# Reviewing a minibinder against a PD(D/E)XK endonuclease domain-containing protein

A leucine stands out from a helix of this PD(D/E)XK endonuclease domain-containing protein, offering a hydrophobic foothold among charged neighbours.

Target sequence: MAHETQITGAISELTAAKLMMEGMGWEVAKPLVPEVYDFLARDPVSGKAFRIQVKTLRIRTDRDNALVIYAKKGNGKPYTKDEIDYIVGVDGTRAFMFECEGLTEYWSTEQTAKKRWIELTAV

Starting binder, 64 residues: HKSFEEQKREAVPSGDERIFMRFLKSVVRAYLRNREAGNYRRANYLFGLALLSLILFERVMAAQ

Predicted structure:
Amino acid sequence: MAHETQITGAISELTAAKLMMEGMGWEVAKPLVPEVYDFLARDPVSGKAFRIQVKTLRIRTDRDNALVIYAKKGNGKPYTKDEIDYIVGVDGTRAFMFECEGLTEYWSTEQTAKKRWIELTAV
Amino acid sequence: HKSFEEQKREAVPSGDERIFMRFLKSVVRAYLRNREAGNYRRANYLFGLALLSLILFERVMAAQ
């Protein structure tokens, strides 16, 4: 039975796929059978393919509106560099893409994220 | 043609967005139900339908 959090997560996956295709021009493929990553995405210019995990970005209003992505698997362990290449954190109609570092949480500010992470917007 | 940003600036927030989101969530619920049941081919079809619907809706709204 679908929970509202699961619905929000699925909409985040849809948004990430859209932004990678429209904003980056990447080819996006969804695994037929569920894998640890949500998508395989390929940059057609370089020919490189990447394993993408999508998470919903949260804003901590109790922490100066800090941006956070919680990146734990169902077993409580972090996603590792051996499993995925990039995390895409979705905030509504925008997203930030960054390399997997093996962390359970990724924190930033709005301005630091725009400098350190790749911002994806519909353009 | 106007740029996407100019077209979006002109869009009127409306009940159309609410109606579309209700539809999108319905397709997403069906997707999740089939994924949970192991019906992966049907689940992935529903994901594709949801994605195409989202893209189409945004293009239609941008053209207004």

Nothing here is measured: every structure and outcome is a computed prediction.

That leucine is target L14, met by F47, A50, L51 and L54 from binder helix 3. Binder helix 2 lies against target I7. Each round makes one or two swaps in the incumbent, the best design so far.

## Round 1: F47→Y

Binder F47 sits against target E13, L14, K30 and F39, and this swap gives its ring a hydroxyl. The variant is predicted to bind worse and is dropped. Y47 hydrogen-bonds to target E13, but binder Y31 loses target A10 and K30. Accommodating the hydroxyl may cost more than this bond and some new packing elsewhere repay.

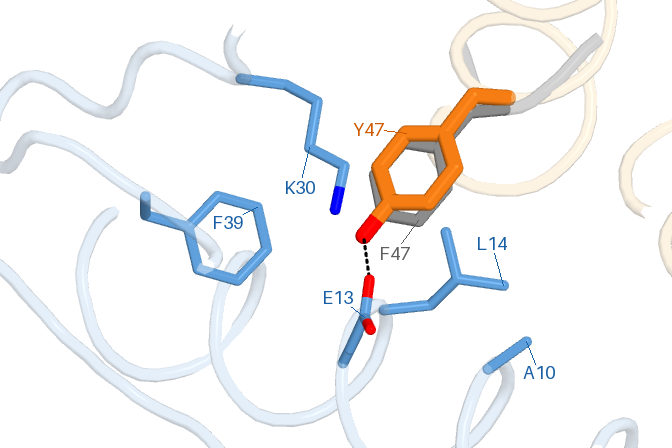
F47→Y, with the old side chain gray, the new one orange and target A10, E13, L14, K30 and F39 blue. These views use one predicted model apiece and draw its polar contacts as dashes; only those that persist from model to model count as bonds in the text.

## Round 2: L51→V

Binder L51, on helix 3, spans target L14, A17, K18 and M21. Modelled with valine, it looks like a large step backward, so leucine stays. V51 reaches only L14, which binder L54 no longer contacts. Valine seems too short to cover the patch.

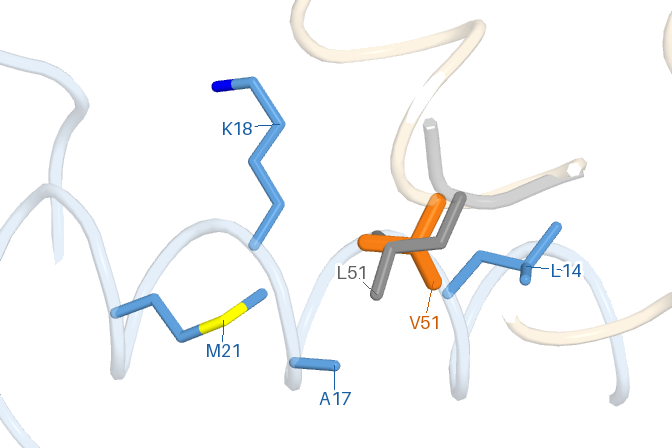
L51→V beside target L14, A17, K18 and M21.

## Round 3: R29→W and Y40→V

Binder R29, on helix 2, rests on target I7, while Y40, on helix 3, covers target loop residues V33 and P34. The swaps leave the binder far less potent in prediction and are discarded. W29 meets target H3 instead, V40 only grazes target L32, and binder K25 and Y31 lose contacts. Either swap could be responsible.

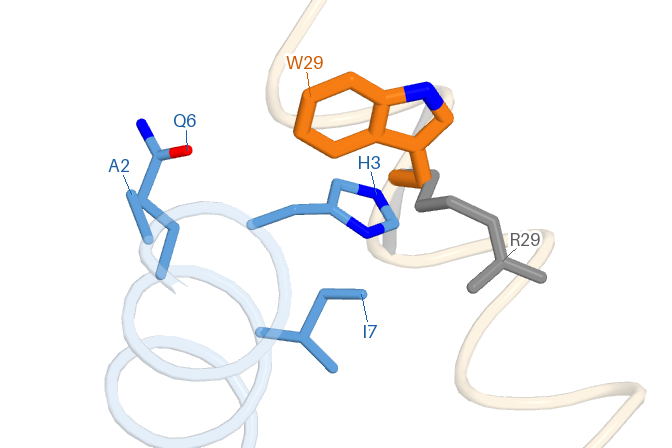
R29→W beside target A2, H3, Q6 and I7.

## Round 4: F4→Y and F47→L

Binder F4, on helix 1, has no steady target contact, whereas F47 fills the hollow beside target L14. The computed verdict is much weaker binding, and the incumbent stands. Y4 stays clear of the target. L47 keeps target L14 and K30 but loses E13 and F39, while binder Y31 and N44 lose hydrogen bonds. The missing ring is a plausible cause, though it is not tested alone here.

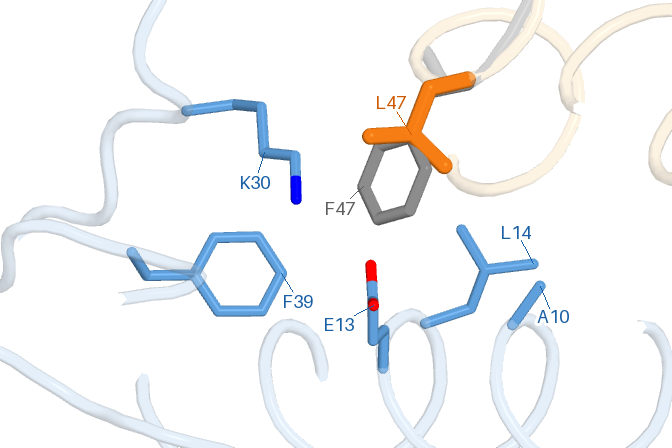
F47→L among target A10, E13, L14, K30 and F39.

## Round 5: R41→M

Binder R41, on helix 3, makes no lasting contact with the target. Methionine is expected to leave the binder no more or less sticky, and is not adopted. M41 finds no partner either, suggesting that the positive charge is dispensable.

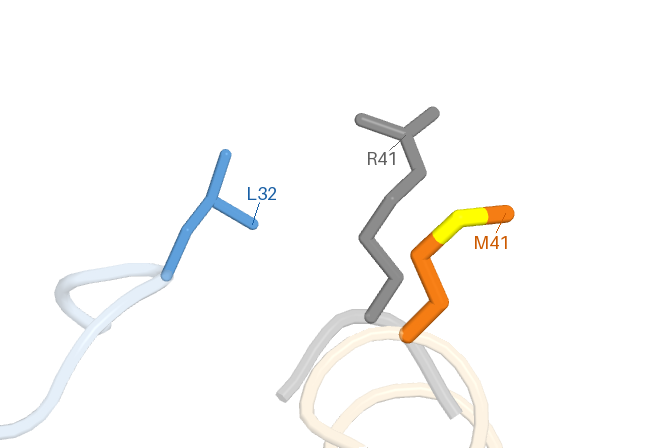
R41→M near target L32.

## Round 6: H1→V and R33→K

Neither binder H1, in the terminal loop, nor R33, on helix 2, steadily touches the target. The variant binds worse in the model and is set aside. Neither new residue engages the target, so the contacts do not explain the decline.

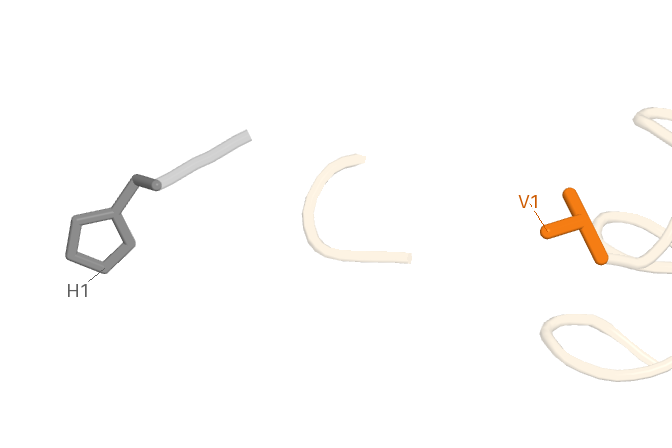
H1→V, with the old binder laid onto the new pose and no target residue close enough to draw.

## Round 7: Y31→D

Binder Y31, on helix 2, leans on target A10 and K30 and hydrogen-bonds to the latter. The aspartate mutant looks like a wash in prediction, so tyrosine remains. D31 has no steady contact, and binder L51 loses target M21. The tyrosine's contacts apparently add little.

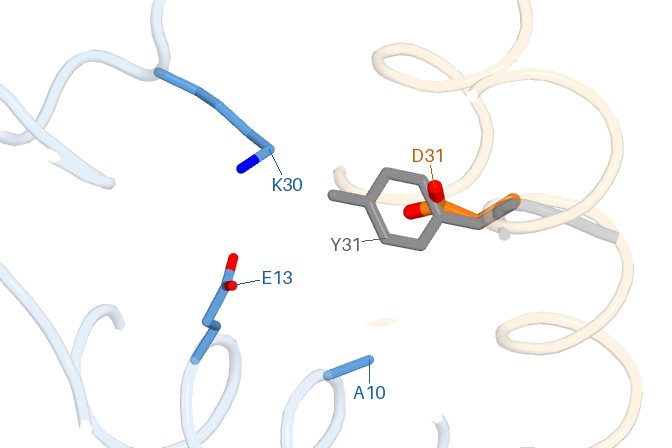
Y31→D near target A10, E13 and K30.

## Round 8: N44→H and E58→T

On helix 3, binder N44 touches target L32 and hydrogen-bonds to its backbone. Binder E58 forms a salt bridge with target K18 but lies near the like-charged E22. The swaps render the binder more potent in prediction, making this the new incumbent.

H44 lies against target K30 and L32, and T58 still touches target K18, while binder Y31 releases K30. Broader loop contact or relief of charge repulsion could explain the gain, but their shares cannot be separated.

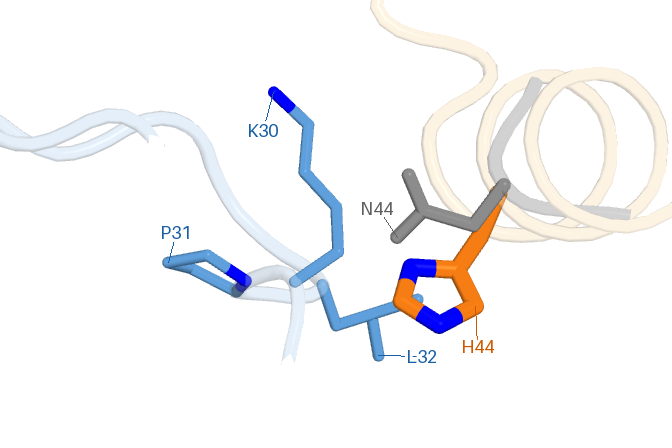
N44→H beside target K30, P31 and L32.

## Round 9: R41→L and H44→I

Binder R41 now brushes target L32, and H44 covers target K30 and L32. The prediction for this pair is far poorer binding, and both are rejected. The variant has no reliable placement on the target. Since position 41 tolerates methionine, replacing the flat histidine with branched isoleucine is the likelier cause.

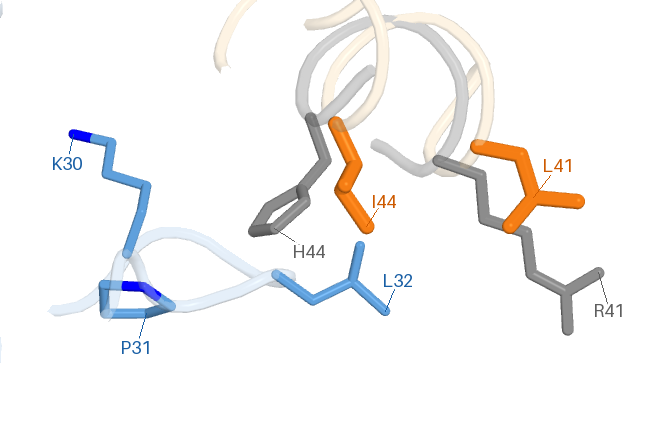
H44→I and R41→L laid onto the earlier design's pose, near target K30, P31 and L32.

## Round 10: L32→V and F47→D

The binder's own L32, on helix 2, contacts target Q6 and I7, while F47 occupies its hollow. The swaps make the modelled binder far less sticky and are dropped. It docks differently, with V32 on target E105 and D47 salt-bridged to target R63. Burying aspartate beside target E13 is probably unfavourable, though the shorter residue at 32 may contribute.

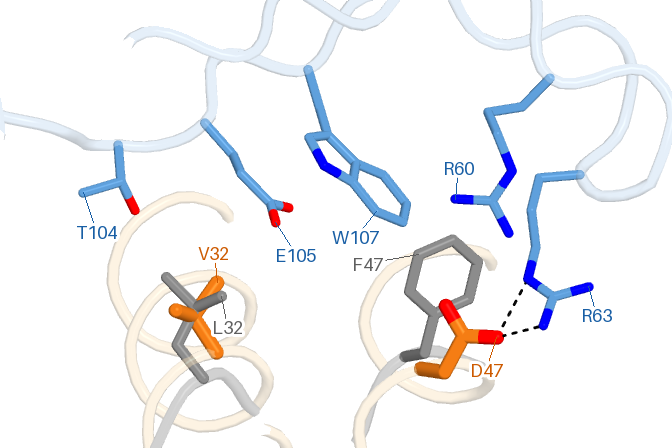
F47→D and L32→V near target R60, R63, T104, E105 and W107, with the old binder laid onto the new pose.

## Round 11: R41→E and L52→R

Binder R41 skims target L32, and L52, also on helix 3, has no steady contact. The variant is predicted to bind better and becomes the incumbent. E41 still only skims L32, and R52 finds no partner. Binder H44 gains a hydrogen bond to the target K30 backbone, while binder R59 loses its salt bridge to target E22. The benefit may be indirect, through better seating against the loop, and neither swap can claim it alone.

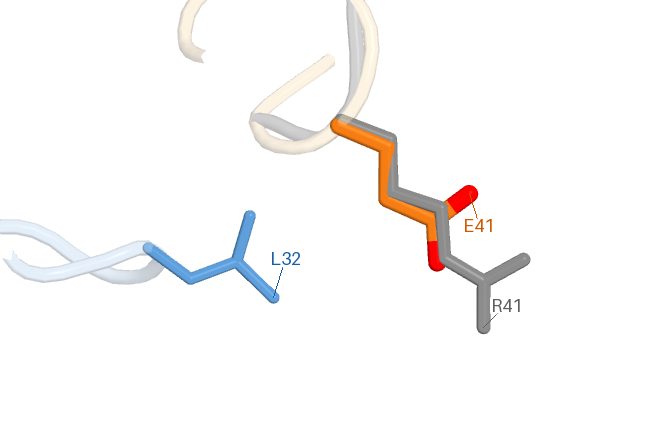
R41→E near target L32.

## Round 12: L51→W

In the incumbent, binder L51 rests on target L14, A17 and K18. The tryptophan mutant looks like a major setback in predicted binding and is discarded. W51 touches target L14, A17 and M21, but both it and binder L54 lose K18. With valine also faring badly, this patch seems to need a particular size and shape.

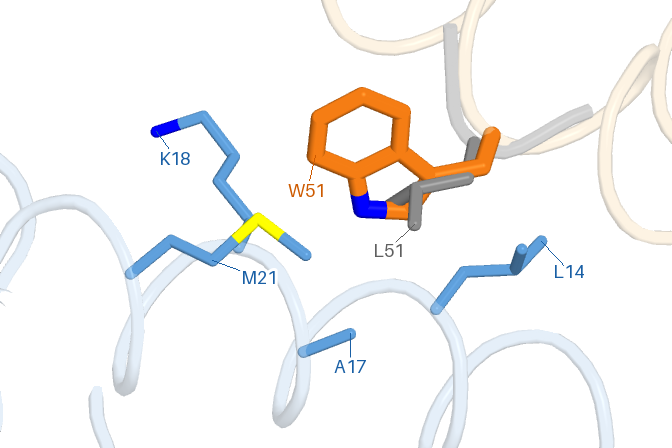
L51→W beside target L14, A17, K18 and M21.

## Round 13: E41→F

Binder E41 makes only glancing contact with target L32. Phenylalanine leaves predicted potency about the same, so glutamate stays. F41 settles against that leucine, and binder R59 regains its salt bridge to target E22. These peripheral contacts appear to bring little net benefit.

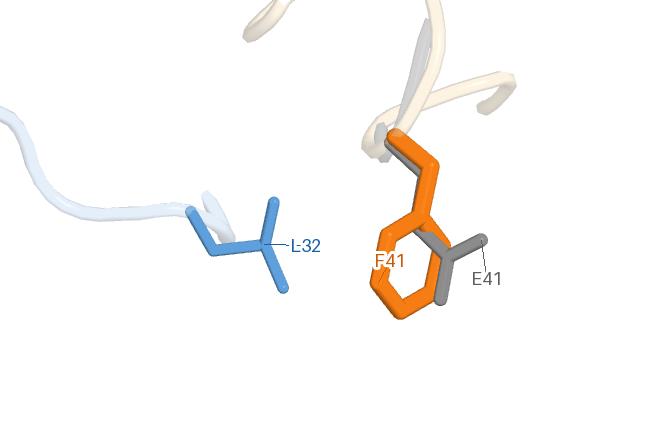
E41→F near target L32.

## Round 14: F47→V

Valine replaces the binder ring that meets target E13, L14, K30 and F39. Here the computed result is far weaker binding, and F47 is retained. No dependable bound arrangement emerges. A small, branched side chain presumably cannot bridge the target helix, loop and strand that meet here.

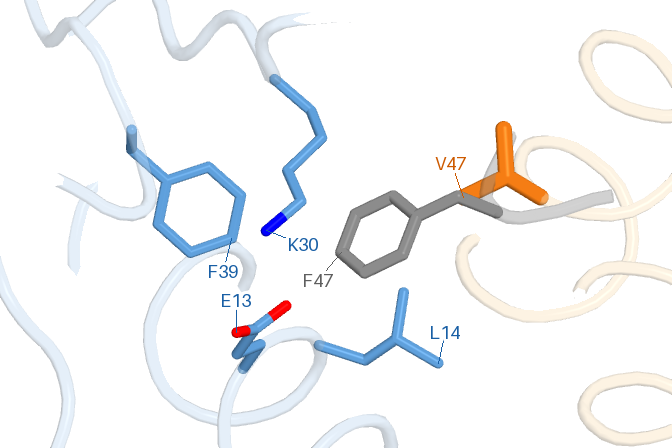
F47→V among target E13, L14, K30 and F39.

## Round 15: R35→I and F47→V

Binder R35, on helix 2, touches target P34, and F47 sits in the hollow by target L14. Together the swaps are expected to make the binder much less sticky, and neither is kept. Placement is again uncertain. F47→V alone suffices for such a loss, and R35→I does not rescue it.

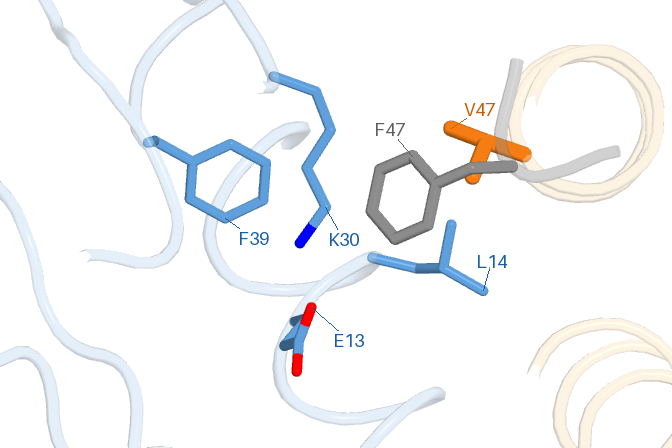
F47→V laid onto the earlier design's pose, among target E13, L14, K30 and F39.

## Round 16: F47→R

A long, charged side chain replaces binder F47 between target E13, L14, K30 and F39. The variant is predicted to bind far worse and is rejected. Its position on the target is unresolved. Arginine could in principle pair with E13, but probably suits neither the hydrophobic surface nor the nearby K30.

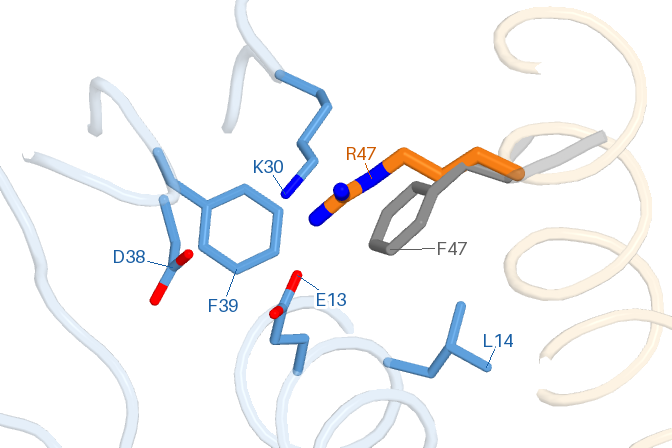
F47→R laid onto the earlier design's pose, among target E13, L14, K30, D38 and F39.

## Round 17: A50→G and V60→K

On helix 3, binder A50 touches target L14, while V60 has no steady contact. The modelled pair looks like a draw, leaving the incumbent in place. G50 scarcely reaches L14 and K60 stays unengaged, while binder Y31 regains target A10 and binder R59 pairs with target E22. Small losses and gains may cancel.

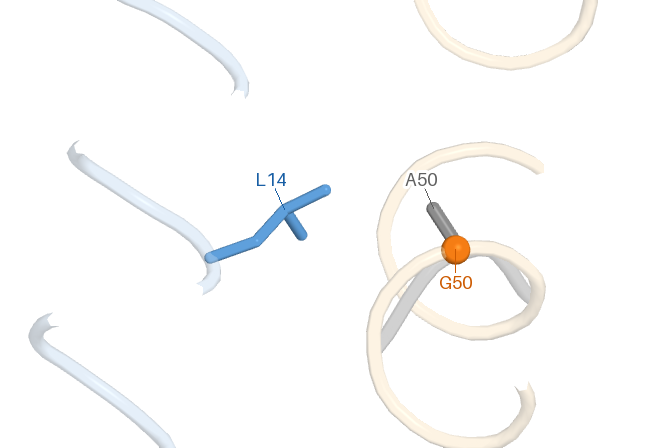
A50→G beside target L14.

## Round 18: Y40→L and A50→I

Binder Y40 covers target V33 and P34, and A50 faces target L14. The swaps sharply reduce predicted potency and are dropped. The model offers no trustworthy pose. Isoleucine may crowd L14, or leucine may fit the loop less well than a ring does.

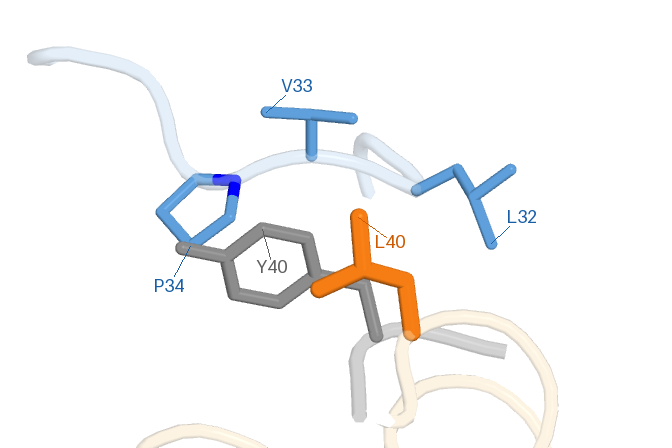
Y40→L laid onto the earlier design's pose, near target L32, V33 and P34.

## Round 19: E36→D

Binder E36, on helix 2, has no steady target contact, and the swap shortens it while keeping the charge. The prediction is better binding, so this becomes the incumbent. D36 just grazes target Q6, too faint a contact to explain the gain.

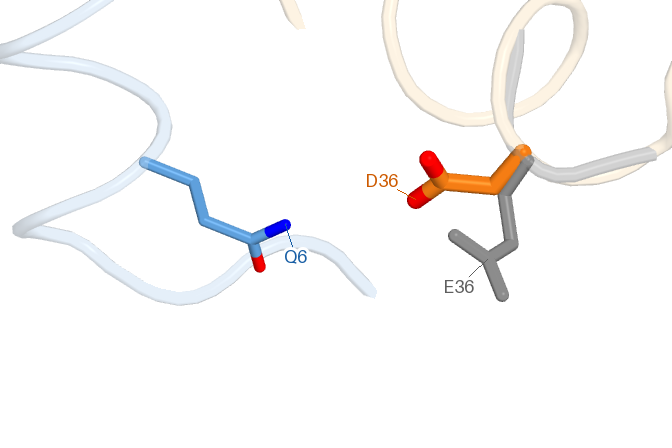
E36→D near target Q6.

## The best design and what the target wants

The round 19 design is the overall best, carrying E36→D, R41→E, N44→H, L52→R and E58→T. It is predicted to bind far better than the start, with a confidently modelled interface.

Final sequence: HKSFEEQKREAVPSGDERIFMRFLKSVVRAYLRNRDAGNYERAHYLFGLALRSLILFTRVMAAQ

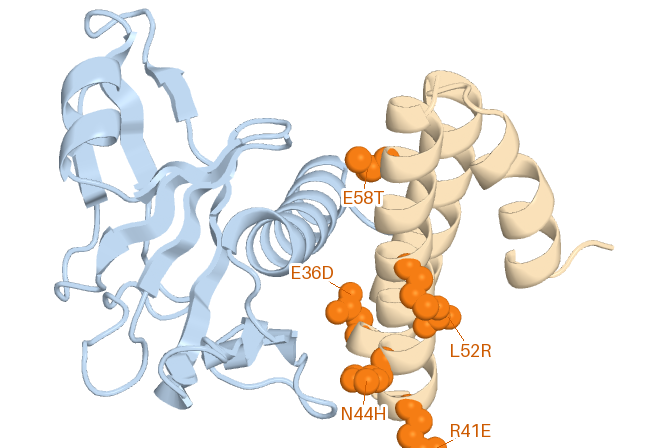
The whole final complex, with the target pale blue, the binder pale orange and side chains that differ from the start as orange spheres.

The predictions favor a closely fitted hydrophobic face on binder helix 3. Position 47 wants phenylalanine against target E13, L14, K30 and F39, and position 51 wants leucine across target L14, A17, K18 and M21. A small residue at 50, together with binder L54 and I55, completes that face. On helix 2, binder K25, V28, R29 and L32 cover target I7, though none is tested alone.

Along the target loop from K30 to P34, the favored design places rings at binder Y40 and H44. It also has a neutral T58 against target K18. Evidence for all three comes from paired swaps. Binder positions 31 and 41 look tolerant, and D36, E41 and R52 are worth keeping although they make little or no direct contact.

The predictions argue against smaller, charged or hydroxyl-bearing replacements at 47, against shrinking or enlarging 51, and, less certainly, against aliphatic residues at 40 or 44 and bulk at 29 or 50. Extra contacts at the rim do not reliably improve predicted binding, so the fit around target L14 comes first.